# Varying an antibody Fv against a DUF971 protein

The target is a DUF971 domain-containing protein from a Chloroflexota bacterium.

Target sequence: MMQITWEGGHVSSYRGEQLRWACPCAECRGEAGAPGRLSRVRNLPDEELRIQDVTLVGQYALQIRFDSGHATGLYSFSYLRSLDRADRPG

Starting Fv, numbered sequentially along each chain: VH: QVQLVQSGAEVKKPGSSVKVSCKASGGTLFDLGISWVRQAPGQGLEWMGRIDLYYGTTNYAQKFQGRVTITADKSTSTAYMELSSLRSEDTAVYYCARIGPIVKMPKGSNLKNVWGQGTAVTVSS VL: DIQMTQSPSSLSASVGDRVTITCRASQSISSLLSWYQQKPGKAPKLLIYAADNLQSGVPSRFSGSGSGTDFTLTITSLQPEDFATYYCQQGRSYPSTFGQGTKVEIK

In silico complex, binder last:
Amino acid sequence: MMQITWEGGHVSSYRGEQLRWACPCAECRGEAGAPGRLSRVRNLPDEELRIQDVTLVGQYALQIRFDSGHATGLYSFSYLRSLDRADRPG
Amino acid sequence: QVQLVQSGAEVKKPGSSVKVSCKASGGTLFDLGISWVRQAPGQGLEWMGRIDLYYGTTNYAQKFQGRVTITADKSTSTAYMELSSLRSEDTAVYYCARIGPIVKMPKGSNLKNVWGQGTAVTVSS
Amino acid sequence: DIQMTQSPSSLSASVGDRVTITCRASQSISSLLSWYQQKPGKAPKLLIYAADNLQSGVPSRFSGSGSGTDFTLTITSLQPEDFATYYCQQGRSYPSTFGQGTKVEIK
């Protein structure tokens, strides 16, 4: 579970599963007419879903590394805010 | 690593305005926001206001509402604070700061706050 | 606005002393309280965030506690470099108000 407390006090909570399935990298999401890796699977092993490390990139995004070694997703703070809107398509 | 570099010291007359700049060095930032805090000689820290660069919104302390304008230029990675109708009691050091969100998890990094070096503004006749 | 009241406004202590500074919020701020250290001519330095979390690189002799309205900063063995002014700041709502500060001086 990753929690972000934004300036002003609002708290967002993100499960490793949620972040993994929402990975914005080209491999996971797909591009150029090719389906992404995650569109081809129904389930992922627990190691793909466990957050290993979170690193600030350029003061605008978080690089999230999973226990599987997957770390190609850069989650901008704006993207993370959009994921916090659970009733909206992500 | 990102640093906030502020414009130099200024001496101003009562009734005039001052505009202090705060430039990001070593990277681009501003998905988060920039806050401005001042400190009069021998006094405590006083929060003035902030700009949220993701939404483009501002929040000002009531004491400064109507006299302070906080803006940013994303193309130059620079935030600005302008204070008008200056008085002698506005003599202070003005700081900009990026207050990072608190990231909490069992194992992981926490974001670091970044403060500018401060800009001394003296208001005297 | 949430008012933050620090106590004491100043104190004198010797190297090795245990020092306790309190901060009281006019309404609940949950645990959204930061502690800063400031030396003359320098920007504030974050010590404690979210009431009781030590910032990376800050010595373990610093600790924070509290939630709701009452918060405490403790230095368990005061060192020469700890003579400074300390501020609390609430992060619950705008304006993000500071306490008045506590000056820690050498006895």

Every structure and outcome here comes from a model's prediction, not from a lab experiment.

## VH L32V

What does a shorter side chain do in CDR-H1? L32V is predicted to be damaging relative to the starting Fv. Neither has a reliable pose on the target, so contacts cannot explain the difference. The start remains the parent sequence, the best so far.

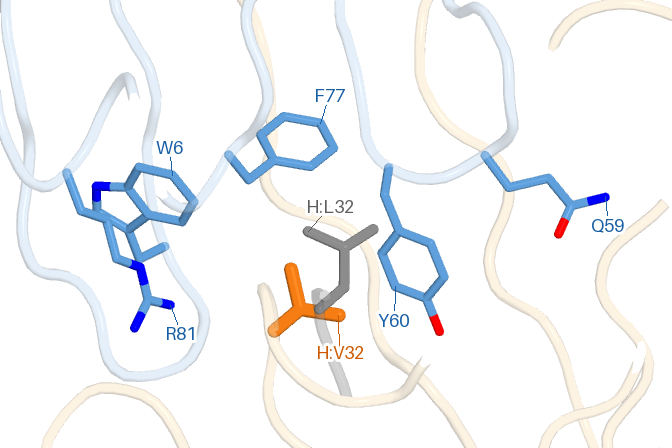
VH L32V with target W6, Y60 and F77; in close-ups, the old side chain is gray, the new one orange and the target blue. The close-ups each come from a single predicted structure, whose polar contacts are dashed; the text goes by what most predictions agree on, which may be fewer bonds.

## VH Y54N + Y55Q

Can amides replace neighboring tyrosines in CDR-H2? The pair is predicted to destabilize the complex and is dropped. It gives up aromatic surface for smaller polar groups, but the binding mode stays uncertain.

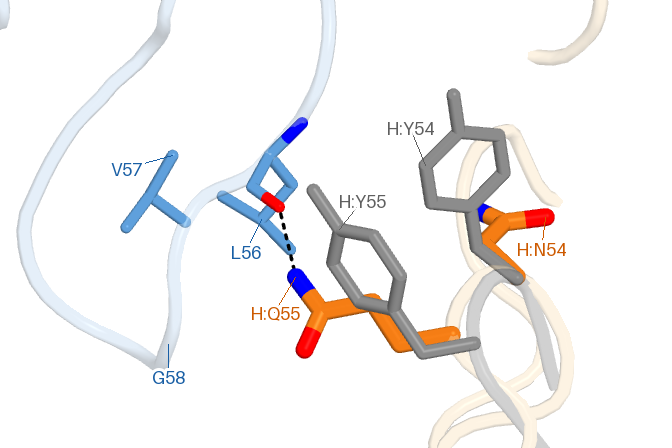
VH Y54N + Y55Q with target L56, V57 and G58, the old binder overlaid on the new pose.

## VH L111W

How does tryptophan fare late in CDR-H3? L111W is predicted to be damaging, so leucine stays. Without a dependable pose, there is no telling whether the added bulk is responsible.

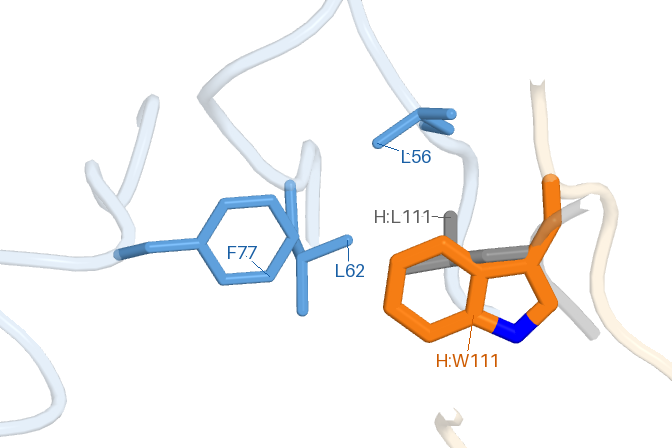
VH L111W with target L56, L62 and F77.

## VH Y55I

What if this CDR-H2 tyrosine becomes aliphatic? The mutation is predicted to be tolerated, with no real gain. The Fv still has no clear placement, and the parent sequence stands.

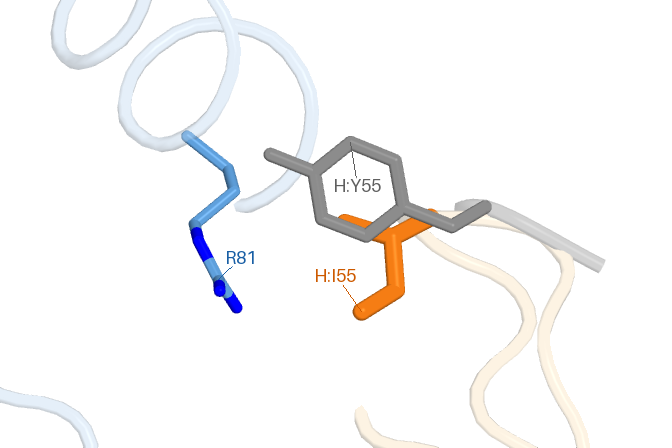
VH Y55I with target R81, the old binder overlaid on the new pose.

## VH Y54Q + R98K

What about glutamine in CDR-H2 with lysine at the base of CDR-H3? This variant is predicted to destabilize the complex and is set aside. It removes an aromatic ring and a guanidinium group, and the unresolved pose cannot show which matters.

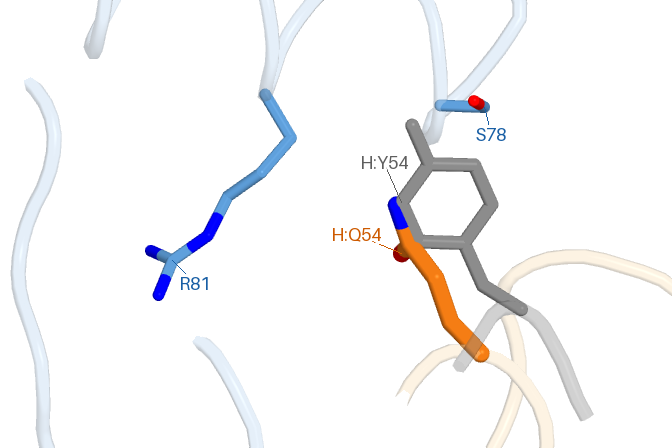
VH Y54Q with target S78 and R81.

## VH P101L + P106A

What happens when CDR-H3 loses its prolines? The change is predicted to be damaging, and both prolines stay. Proline restricts the backbone, so the loop may become less ordered, though no trustworthy pose supports that inference.

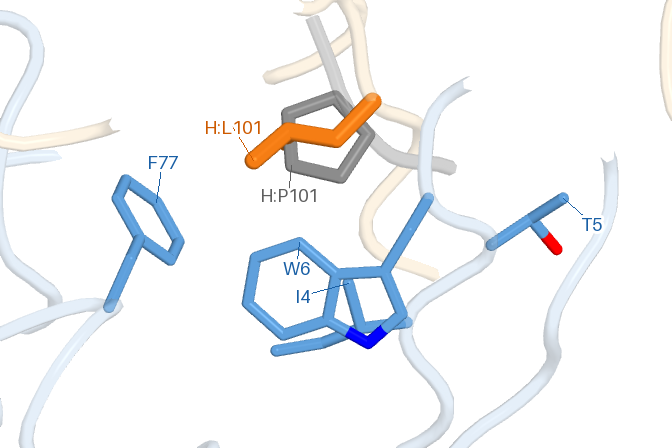
VH P101L with target I4, T5, W6 and F77.

## VH M105F + K112T

How does CDR-H3 respond to a new ring and one less positive charge? The pair is predicted to stabilize the complex greatly and becomes the parent sequence.

A well-defined pose now appears. VH F105 rests against D53 and V54 on a target strand, while VH T112 meets target Q59 in a loop. Phenylalanine offers a broad, rigid surface, and compact threonine may fit beside the glutamine more easily than lysine. Since they arrive together, neither can take the credit alone.

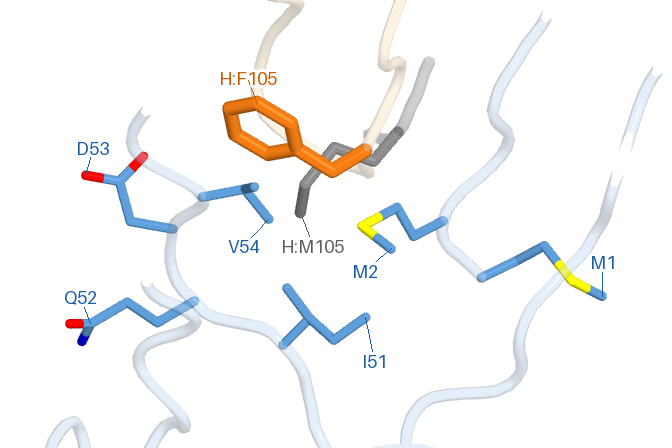
VH M105F with target M2, I51, D53 and V54.

## VH Y55D + VL Y94F

What follows from replacing a tyrosine in each chain? The combination is predicted to be advantageous, and both mutations are carried forward.

In CDR-H2, VH Y55 grazed target R81 and R88. Aspartate grazes only R81, but its negative charge may suit this basic area. In CDR-L3, VL F94 keeps the tyrosine's packing against target E7 and G8 while losing its hydrogen bond to the E7 backbone, which therefore looks dispensable. Elsewhere, VH F30 gains contact with target Y60, and VH V2 leaves target Q59. The two mutations' contributions cannot be separated.

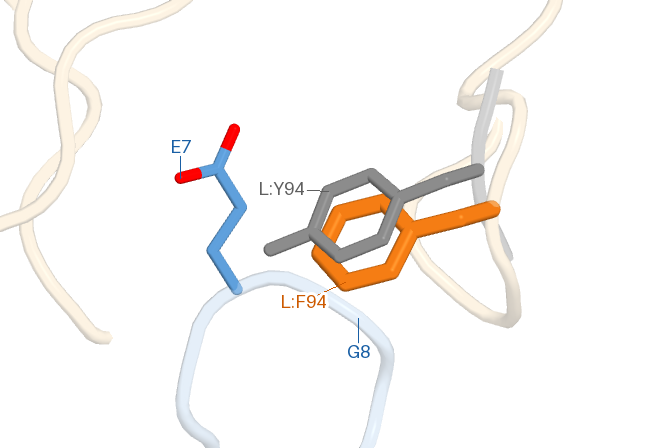
VL Y94F with target E7 and G8.

## VH R50I + I102T

What if CDR-H2 gains an isoleucine while CDR-H3 loses one? This variant is predicted to destabilize the complex, leaving the parent sequence unchanged.

VH R50 only brushed target E7. Isoleucine sits closer but offers the acid no countercharge. VH T102 preserves the backbone hydrogen bond with target T5, although VH V103 next door loses target F77 and VH Q1 loses its hydrogen bond to target Q59. Lost charge complementarity or looser packing could be responsible.

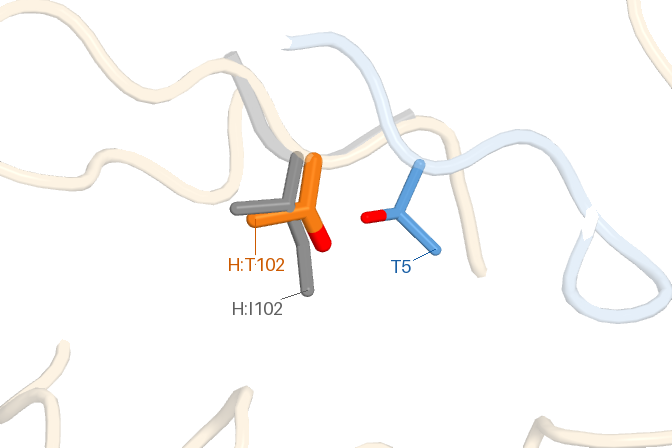
VH I102T with target T5.

## VH F30W + VL G91P

Is there room for a larger ring in CDR-H1 and a proline in CDR-L3? The pair is predicted to be tolerated but is not adopted.

VH W30 makes only glancing contact with target Y60, where phenylalanine packed. The backbone hydrogen bond from VL position 91 moves from target G9 to G8, and VL R92 takes over at G9. These loops seem able to rearrange at little net cost.

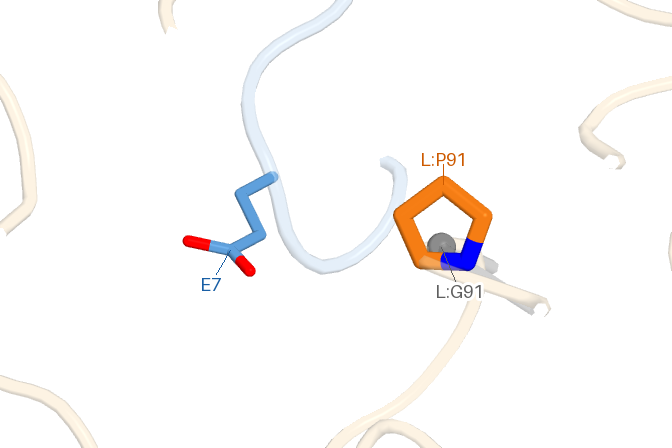
VL G91P with target E7.

## VH K104H + F105I

How do histidine and isoleucine fare side by side in CDR-H3? Together they are predicted to be damaging, and they are discarded.

VH H104 keeps the backbone hydrogen bond with target Q3, adds packing there and hydrogen-bonds to target T5. However, VH I105 reaches only target V54, whereas phenylalanine also covered D53, and VH V103 loses target F77. The lost packing may outweigh the new polar contact.

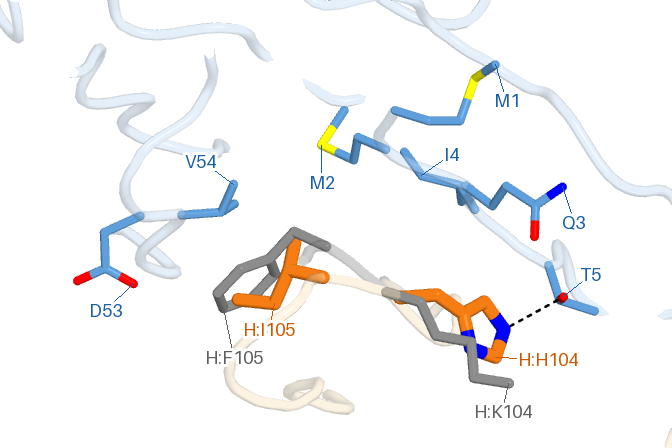
VH K104H + F105I with target Q3, T5, D53 and V54.

## VH F30Y + I102S

What do added hydroxyls do in CDR-H1 and CDR-H3? The variant is predicted to destabilize the complex severely and is rejected.

The contacts do not explain this. VH Y30 touches target Q59 as well as Y60, VH S102 retains the backbone bond with target T5, and VH F105 extends to target M2 and I51. Both variants that put a small polar residue at VH 102 fare worse, hinting that isoleucine supports the loop, but each carries another mutation.

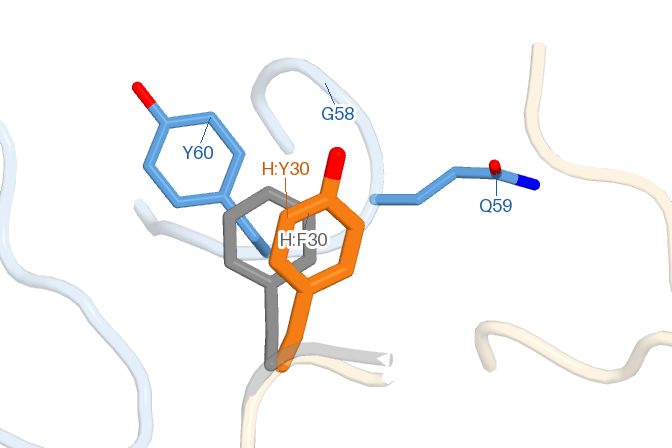
VH F30Y with target G58, Q59 and Y60.

## VH Y54F

Does this CDR-H2 tyrosine need its hydroxyl? Y54F is predicted to be tolerated, without improving on the parent sequence, which is retained. Either ring lies against S78, R81 and R85 on a target helix, so the aromatic surface probably does the work. That fits the earlier setbacks with amides here, although those were paired mutations without reliable poses.

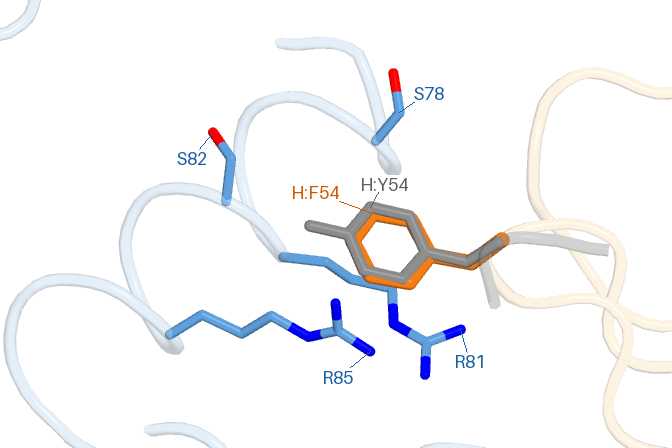
VH Y54F with target S78, R81, S82 and R85.

## VH N110I

What happens when a CDR-H3 amide turns hydrophobic? N110I is predicted to stabilize the complex and joins the parent sequence.

Asparagine only skimmed target V54, T55, L56 and L62. Isoleucine settles against the strand formed by V54, T55 and L56, plausibly because a branched hydrocarbon matches this largely nonpolar surface better than an amide. At target Q59, packing by VH V2 replaces a hydrogen bond from VH Q1. With no accompanying mutation, the gain belongs to N110I.

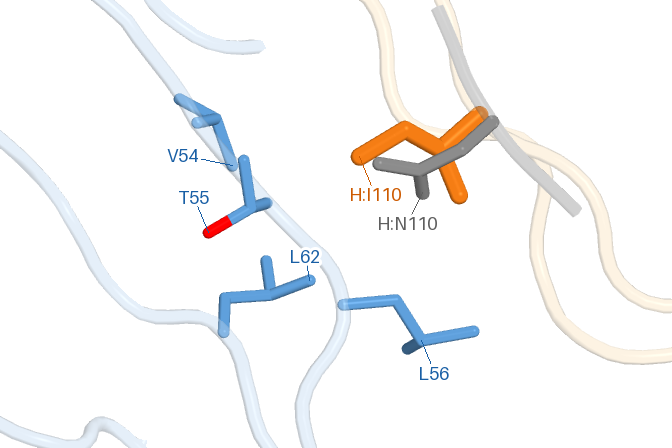
VH N110I with target V54, T55, L56 and L62.

## VH S35N + I99M

What do longer side chains do near target E7? The pair is predicted to be neutral and is not kept.

In CDR-H1, VH N35 hydrogen-bonds to E7 as serine did, and in CDR-H3, VH M99 remains as marginal a contact as isoleucine. A new bond from the VH G33 backbone to E7 may be offset by VH V103 losing target F77 and VL G91 losing its bond to target G9.

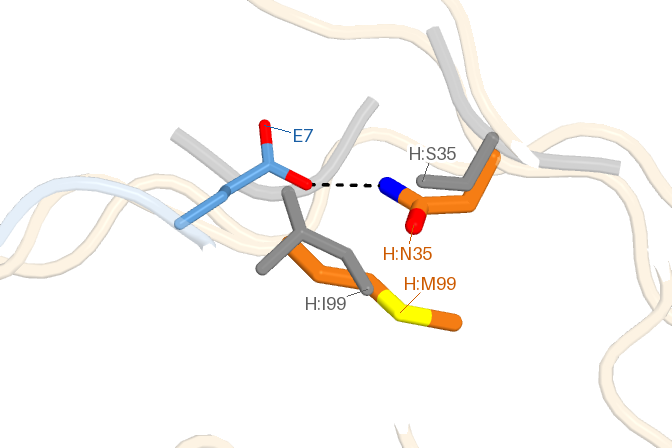
VH S35N + I99M with target E7.

## VH K104S

Does this CDR-H3 position need a long, charged side chain? Serine is predicted to be tolerated; with nothing gained, lysine stays. The hydrogen bond to target Q3 runs between backbones and survives, which probably explains the indifference, even though VH V103 loses contact with target I4.

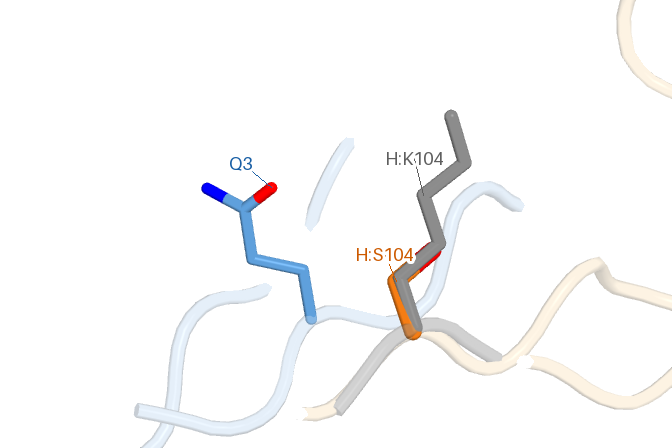
VH K104S with target Q3.

## VH F105W + T112D

What comes of a bigger ring and an acid in CDR-H3? The predicted stability of the complex is about the same, so the parent sequence holds.

VH W105 adds target M2 and I51 to the D53 and V54 contacts. VH D112 keeps the hydrogen bond that threonine makes to target Q59 in the parent, and packs against Q59 and L56. Meanwhile, VH I110 loses target V54 and T55, and VH V103 loses target F77. Gains and losses may simply cancel.

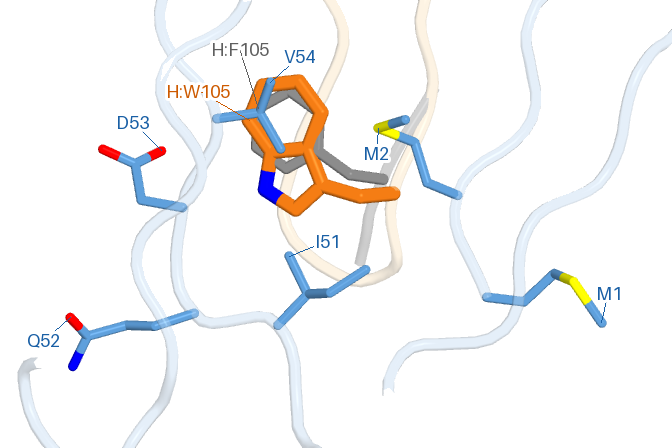
VH F105W with target M2, I51, D53 and V54.

## What this target wants from a binder

The best design carries VH Y55D + M105F + N110I + K112T and VL Y94F. It has a well-defined modelled interface and is predicted to form a far more stable complex than the start.

Final sequence: VH: QVQLVQSGAEVKKPGSSVKVSCKASGGTLFDLGISWVRQAPGQGLEWMGRIDLYDGTTNYAQKFQGRVTITADKSTSTAYMELSSLRSEDTAVYYCARIGPIVKFPKGSILTNVWGQGTAVTVSS VL: DIQMTQSPSSLSASVGDRVTITCRASQSISSLLSWYQQKPGKAPKLLIYAADNLQSGVPSRFSGSGSGTDFTLTITSLQPEDFATYYCQQGRSFPSTFGQGTKVEIK

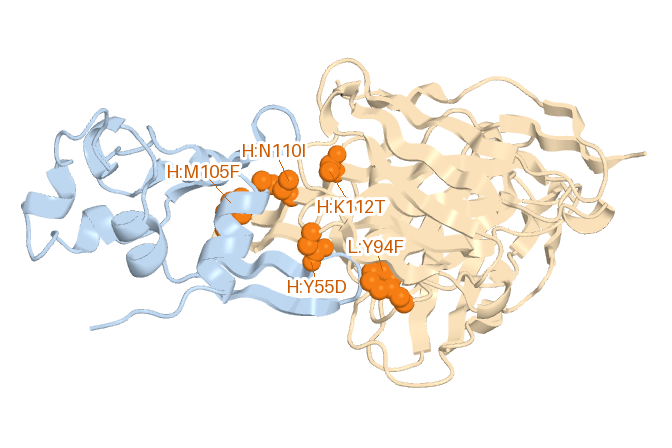
The whole final complex, with the target pale blue, the binder pale orange and side chains that differ from the start as orange spheres.

The predictions favor a CDR-H3 that pairs with the target's first strand and covers the nonpolar surface nearby. VH I102 and K104 form backbone bonds with target T5 and Q3, and position 104 also accepts serine. VH P101 and V103 pack against target I4 and F77, and VH P106 against I51. An aromatic residue is favored at VH 105, over target D53 and V54, as is isoleucine at VH 110, along V54 to L56. At VH 112, a short polar side chain can hydrogen-bond to target Q59.

Around this core, the models favor a ring at VH 54 against the target helix, with acidic VH D52 and D55 near target R81. In the final model, target E7 forms a salt bridge with VH R50 and a hydrogen bond with VH S35, while VL F94 lies against E7 and G8. VH F30 meets target Y60, and VH R98 bonds to the target Q59 backbone.

The predictions argue against VH L32V and L111W, though both were judged without a reliable pose. Paired mutations also suggest avoiding small polar residues at VH 102, amides at VH 54, and the loss of VH R50, the CDR-H3 prolines or the ring at VH 105. Extra contacts alone do not ensure a predicted gain, especially when existing packing is lost.